# Designing a minibinder against a DUF2383 domain-containing protein

The target is a DUF2383 domain-containing protein from an unclassified Hymenobacter.

Target sequence: MAAINSDAARAFNDLVEIAKTGAKGYQEAAEGVSNPQLKSELSRLSQQRAQFVSELEQQARQAGIDVTNDNTVEGVVADAAAAVHRGWINLKSAITGQSDDAILGECETGDQVALQAYETALKSGIPAQVSSVVQKQHGEILAAKNQITQWKGSNR

Starting binder: NSSHLSPEQRKARRERILRVRRIAMMHFASMIKLAIERGADEKVVDDLIKAASELNKKFEKALAQ

Modelled complex:
């Protein structure tokens, strides 16, 4: 594979950023919940997302995809990430008496966004070996999101 | 601005901006829904709507470049 097309490279770089954001988001969620079992589970998911970053970076090196901060990153993309992050933090601090459920809702929404990014990447023409890793991570994100939903749901 | 980009690069830039905007607006919709469901103060909902509107103005500016 001489070179990956620009859509696939951008989609793959979005996955690296999504996984980094997920690792940070789950760490903050673990710090914020009061239930100790939830703290442990959310911390594990943070570590899982950090492992995703390492796996994606390794695949990029093997496939010749440049995942360093490229010069094509727009200021508005950075502004969007910051605004979304601030919005979730401010919402979490404003919801009283339900902080564990609100934090879990934030995690569920973050994983829904991650799943969409992974699905976009799988349709972008990435190489088959990279696609296999992305599919595996997609399945793990889906499993985590379903577990979050069960922790939130009426059957808790 | 994007004036130095090839036509293909300008198209790809536009498509990425639109994709990121869609994802960001989905987040704000989910935040607003959650705030309403949890009975958050009306100011919290108003601030979320305002933040989404301000961000969208930045997207429109970037798309015009």
């Amino acid at each position: 594979m001489a070179a990956i097309n620009s859509d696939a490279a951008r989609a793959f770089n979005d996955l690296v950023e999504i996984a980094k954001t997920g690792a940070k988001g789950y760490q903050e969620a673990a710090e914020g919940v009061s239930n100790p079992q939830l703290k442990s589970e959310l911390s594990r998911l943070s570590q899982q997302r950090a492992q995703f970053v390492s796996e994606l970076e390794q695949q990029a090196r093997q496939a010749g995809i440049d995942v360093t901060n490229d010069n094509t990153v727009e200021g508005v993309v950075a502004d969007a990430a910051a605004a979304v992050h601030r919005g979730w933090i401010n919402l979490k601090s404003a919801i009283t008496g339900q902080s564990d459920d609100a934090i879990l809702g934030e995690c569920e929404t973050g994983d829904q966004v991650a799943l969409q990014a992974y699905e976009t990447a799988l349709k972008s023409g990435i190489p088959a070996q990279v696609s296999s890793v992305v599919q595996k991570q997609h399945g793990e994100i889906l499993a985590a999101k379903n577990q979050i939903t069960q922790w939130k749901g009426s059957n808790r | 601005n994007s004036s130095h980009l090839s036509p293909e690069q300008r198209k790809a830039r536009r498509e990425r901006i639109l994709r990121v905007r869609r994802i960001a607006m989905m987040h704000f919709a989910s935040m607003i829904k959650l705030a309403i469901e949890r009975g958050a103060d009306e100011k919290v909902v108003d601030d979320l709507i305002k933040a989404a509107s301000e961000l969208n103005k930045k997207f429109e500016k970037a798309l015009a470049q």

All structures and effects of sequence changes here are computed predictions, not measurements.

## Step 1

The starting binder is the first template, meaning the best design so far. What do the replacements M26E and M31V do to it?

Result: Predicted binding is far weaker, and the template stays. Binder Met26 has no steady contact, but Met31 lies against target Val84, Gly87, Trp88 and Leu91. The variant cannot be placed reliably, perhaps because valine is too short to cover that nonpolar patch.

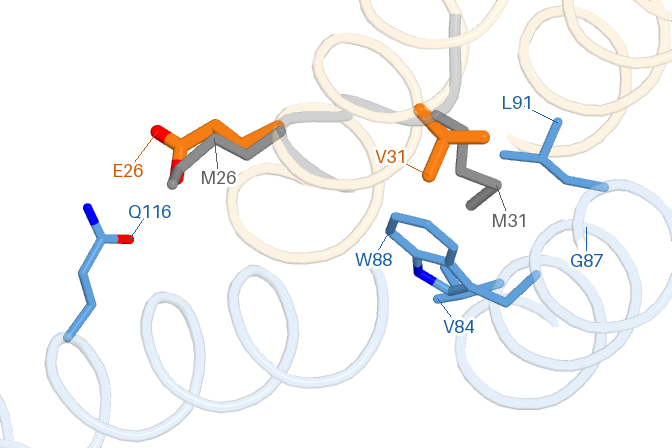
M31V and M26E overlaid on the earlier pose, with old side chains gray, new ones orange, and target Val84, Gly87, Trp88 and Leu91 blue. The close-ups each come from a single predicted structure, whose polar contacts are dashed; only those that persist from model to model count as bonds in the text.

## Step 2

How do H27Y and S30I affect binding?

Result: The pair is predicted to improve binding and enters the template. Binder His27 and Ser30 both touch target Trp88, the histidine through a hydrogen bond. Their replacements leave it: Tyr27 keeps target Val84 and adds Thr109, Gly110 and Val113, while Ile30 meets Thr109, Gln112 and Val113. The larger side chains probably bury more of this target helix.

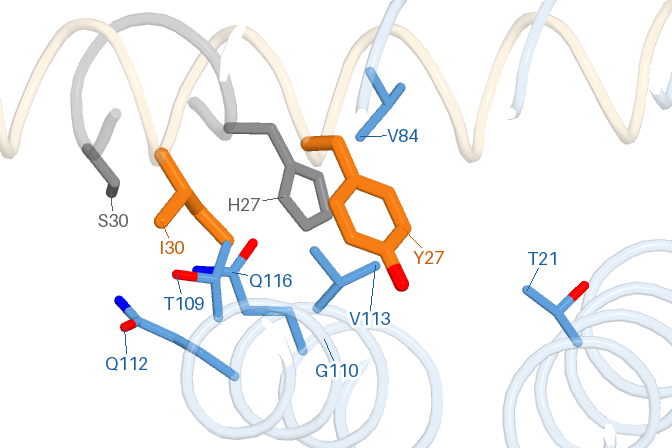
H27Y and S30I with target Val84, Thr109, Gly110, Gln112 and Val113.

## Step 3

What follows from A12E and I17K?

Result: Predicted binding is about the same, so neither is kept. Binder Glu12 rests on target Thr68, which alanine only grazes, and position 17 moves from target Val73 to Val76. Binder Arg16 gains a salt bridge to target Asp70 while binder Arg13 and Glu15 lose contacts, so the changes may cancel.

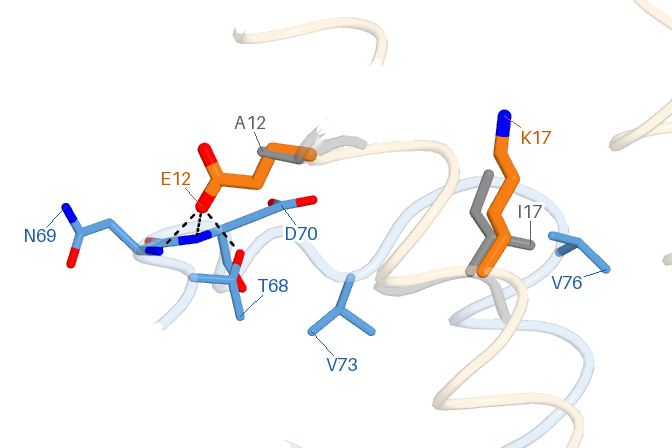
A12E and I17K with target Thr68, Asp70, Val73 and Val76.

## Step 4

Do R38A, L48I and I49T help or hurt?

Result: They are expected to help, and all are carried forward. Binder position 38 gives up a faint contact with target Ile95, Ile48 sits on target Gly87 just as leucine does, and position 49 has no steady contact either way. These contacts do not explain the gain.

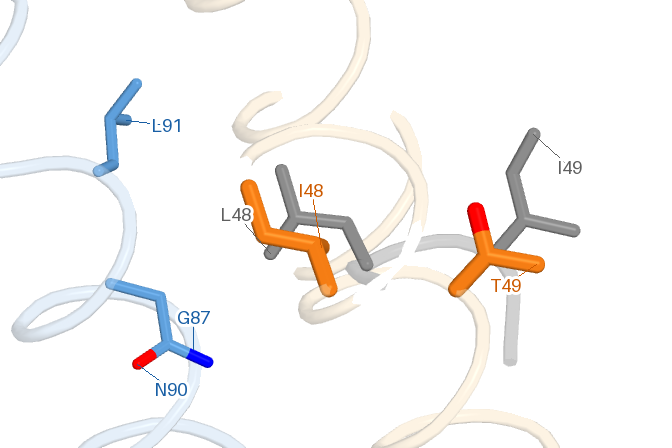
L48I and I49T with target Gly87, Asn90 and Leu91.

## Step 5

What happens with Q9H, R13Y, R19E and I30M?

Result: A large predicted loss leaves the template unchanged, and the variant has no dependable pose. Binder Arg19 forms a salt bridge with target Glu17 and lies against Asp14, so glutamate there would plausibly be repelled. The other replacements, particularly at the well-packed Arg13 and Ile30, may contribute.

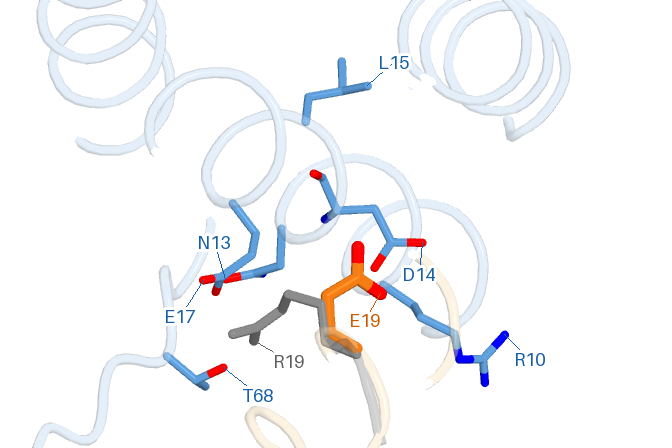
R19E overlaid on the earlier pose, with target Asn13, Asp14, Glu17 and Thr68.

## Step 6

How does the template respond to I23M, I30T and V44L?

Result: The set is predicted to impair binding greatly and is dropped. Binder Met23 keeps target Ile18 but trades Glu17 for Val113. Thr30 hydrogen-bonds to target Thr109 but lacks isoleucine's contacts with Gln112 and Val113. Although Leu44 packs more fully than valine, reduced nonpolar cover at position 30 and binder Arg19's lost bonds to target Thr68 may outweigh that.

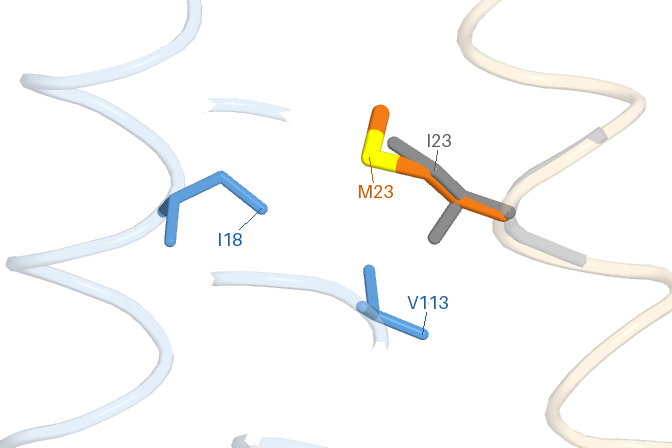
I23M with target Ile18 and Val113, the old binder overlaid on the new pose.

## Step 7

What is the effect of Q9R, R22N, A38I and L55A?

Result: Predicted binding is much weaker, and none is retained. Asparagine cannot reproduce binder Arg22's salt bridge to target Asp14, and alanine lacks Leu55's reach toward target Asp79, Ala80 and Ala83. Either could matter, but the variant's placement is too uncertain to tell.

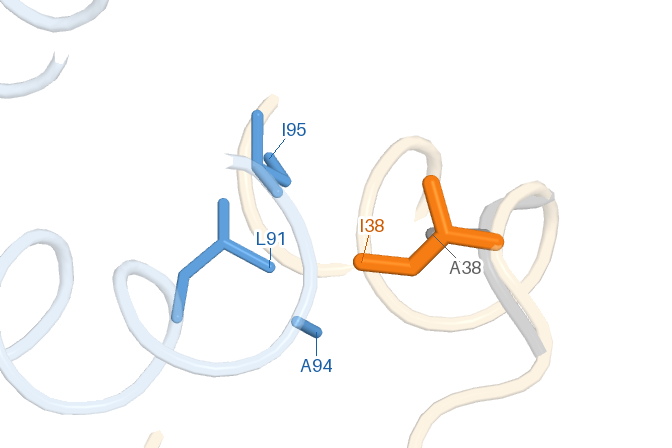
A38I overlaid on the earlier pose, with target Leu91, Ala94 and Ile95.

## Step 8

How do E15D, A51I and L55I fare?

Result: They are expected to hurt badly, so the template stands. Binder Ile51 gains packing on target Ala83 and Arg86, and Ile55 keeps leucine's partners. However, the shorter Asp15 loses glutamate's hydrogen bond to target Thr68, and binder Arg19 also lets go of that threonine. Disruption of this polar network is one possible cause.

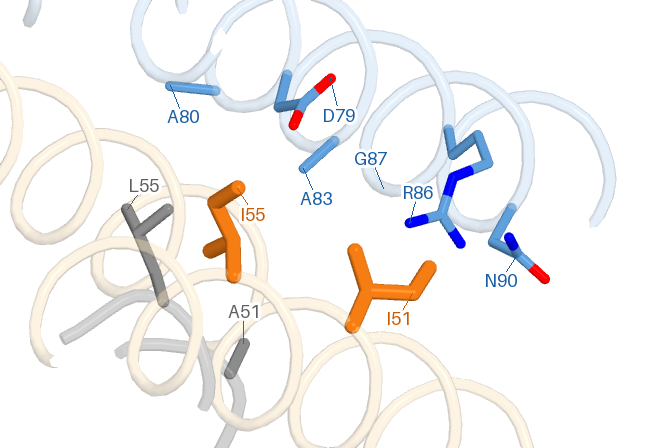
L55I and A51I with target Asp79, Ala80, Ala83 and Arg86.

## Step 9

What comes of E8K, L34K, A40V and A51G?

Result: A predicted gain makes this the new template. Binder Lys34 keeps leucine's contact with target Leu91, adds Thr109 and hydrogen-bonds to Gln112. Lysine's nonpolar stem and charged tip seem suited to this mixed surface. Binder Val40 also settles more firmly on target Ala94 and may share the credit, while Lys8 and Gly51 make no steady contact.

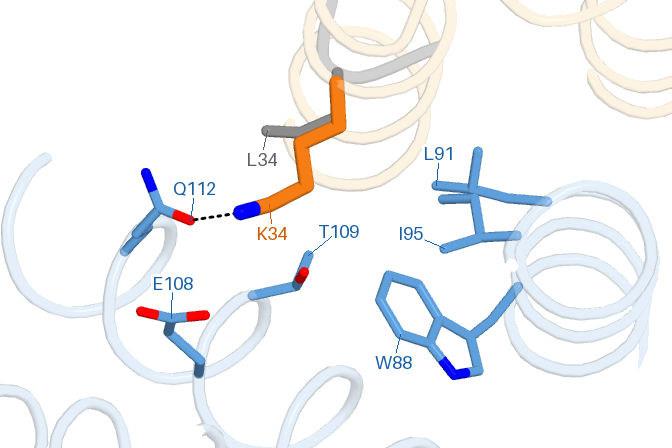
L34K with target Leu91, Glu108, Thr109 and Gln112.

## Step 10

What do I23V, M26Q, Y27R and F28D change?

Result: Predicted binding is far weaker, and the set is discarded. In the template, binder Met26 now lies on target Val113, Gln116 and Ala117. In the variant the pose shifts, positions 23, 26 and 27 disengage, and Asp28 only brushes target Ala83 and Val84, where phenylalanine packs. Polar and charged groups are probably costly to bury here.

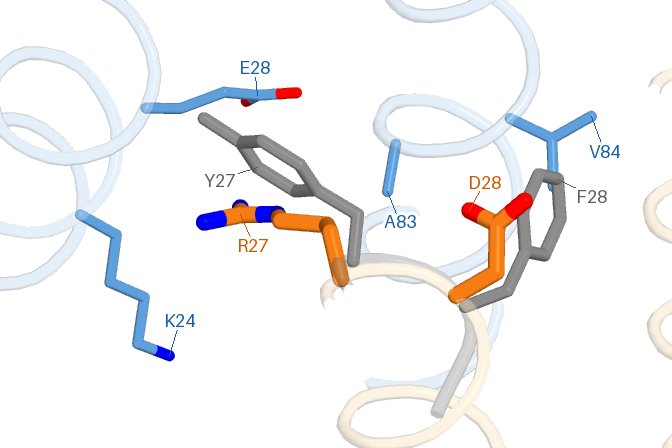
Y27R and F28D with target Lys24, Glu28, Ala83 and Val84, the old binder overlaid on the new pose.

## Step 11

How does binding respond to L5F, V20L and I23L?

Result: The predicted loss is large, and the template is unchanged. Binder Phe5 reaches target Thr72, Leu20 adds target Glu17 and Leu23 adds target Asp14, while Met26 loses target Ala117. The contacts do not readily explain so large a loss.

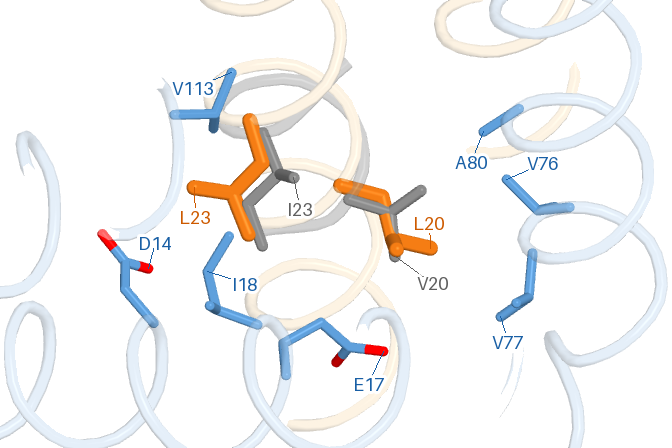
I23L and V20L with target Asp14, Glu17, Ile18 and Val77.

## Step 12

What happens with M26R, Y27M, I30S and K34L?

Result: These are predicted to impair binding severely and are left behind. Binder Arg26 and Ser30 hold no steady contacts, Met27 keeps only target Val84 and Val113, and Leu34 lies on target Trp88 without lysine's hydrogen bond. The likely cause is a looser hold on the target helix spanning Thr109 to Ala117.

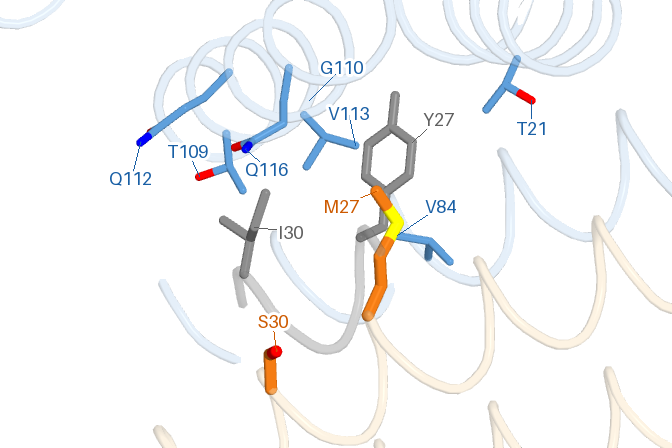
Y27M and I30S with target Val84, Thr109, Gln112 and Val113.

## Step 13

Do R19W, I23V, L55M and K58F help or hurt?

Result: They are expected to hurt greatly, and none is adopted. All four replace binder residues that touch the target, and no reliable pose emerges. Tryptophan cannot supply Arg19's salt bridge to target Glu17, a plausible cause that this step does not isolate.

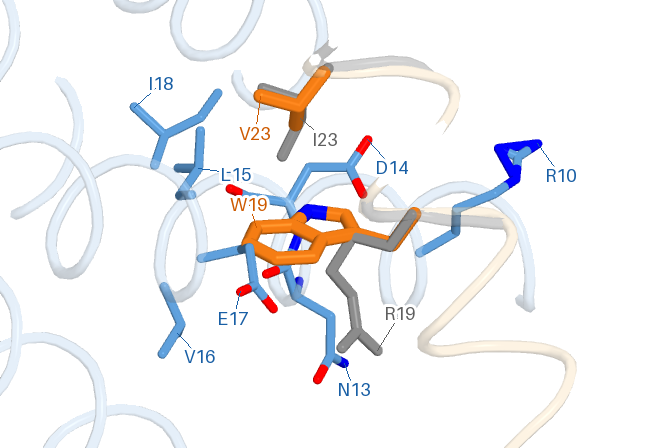
R19W and I23V overlaid on the earlier pose, with target Asn13, Asp14, Glu17 and Ile18.

## Step 14

What follows from Q9W, F28K, M31E and A35P?

Result: Predicted binding is much weaker, so the template stays. Binder positions 28 and 31 both lose their packing around target Val84. Lys28 merely grazes target Asn90, and Glu31 sits near the like charge of target Glu106. Charges probably suit these sites poorly, and Pro35 may also distort the binder's first helix.

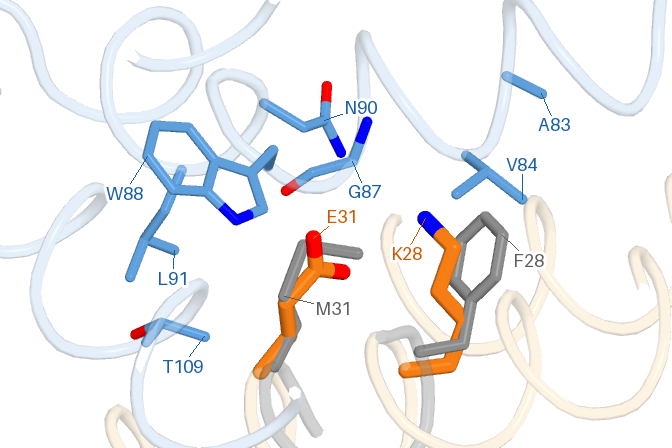
M31E and F28K with target Ala83, Val84, Trp88 and Asn90.

## Step 15

How do L5Y, A12G, R13M and K34R fare?

Result: They bring a predicted loss and are not kept. Binder Tyr5 reaches target Thr72, and Met13 keeps arginine's partners. Arg34 gains a salt bridge to target Glu108 and a hydrogen bond to Thr109, but gives up Leu91 and Gln112. That trade may be unfavorable, or the cost may lie in a flexible Gly12 or the charge removed beside target Asp70.

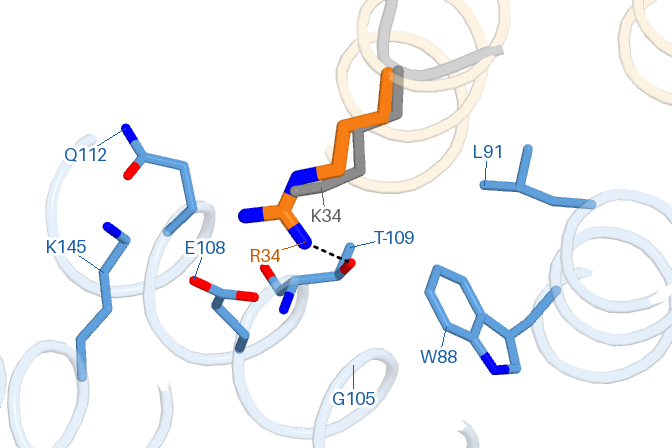
K34R with target Leu91, Glu108, Thr109 and Gln112.

## Step 16

What is the effect of R19K and F28L?

Result: The pair is predicted to impair binding sharply and is rejected, with no trustworthy pose found. Lysine keeps the charge but may not match binder Arg19's branched tip in linking target Asn13, Glu17 and Thr68. Leucine may cover target Ala83 and Val84 less well than binder Phe28. Either or both could be responsible.

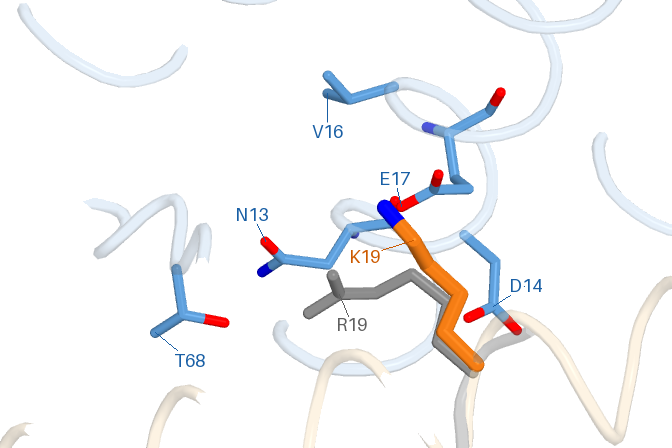
R19K overlaid on the earlier pose, with target Asn13, Asp14, Glu17 and Thr68.

## What the target wants

The best design is the template from step 9, with far stronger predicted binding than the start. It carries E8K, H27Y, S30I, L34K, R38A, A40V, L48I, I49T and A51G.

Final binder: NSSHLSPKQRKARRERILRVRRIAMMYFAIMIKKAIEAGVDEKVVDDITKGASELNKKFEKALAQ

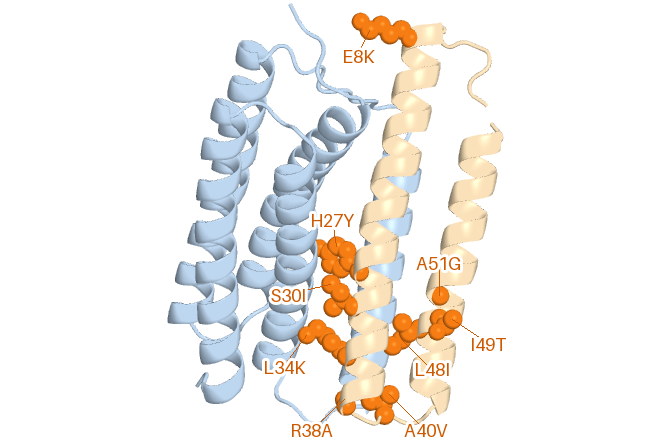
The final complex, with the target pale blue, the binder pale orange and side chains that differ from the start as orange spheres.

Because replacements always come in groups, preferences at single positions are inferences. The predictions favor a largely nonpolar center on the binder's first helix. Phe28 and Met31 cover the patch around target Val84, while Met26, aromatic Tyr27 and Ile30 surround target Val113. Beside them, binder Lys34 combines packing with a hydrogen bond, and Val40 and Val44 rest on target Ala94. The second helix adds nonpolar support through Ile48, Leu55 and Phe59.

Nearer the binder's N-terminus, the predictions favor arginines at 16, 19 and 22 facing the target's acidic Asp14, Glu17 and Glu74, with binder Glu15 reaching target Thr68 and binder Ile23 against target Ile18.

They disfavor charges in the nonpolar center, small polar residues at position 30, and replacing Arg19 or Ile23, even with chemically similar side chains.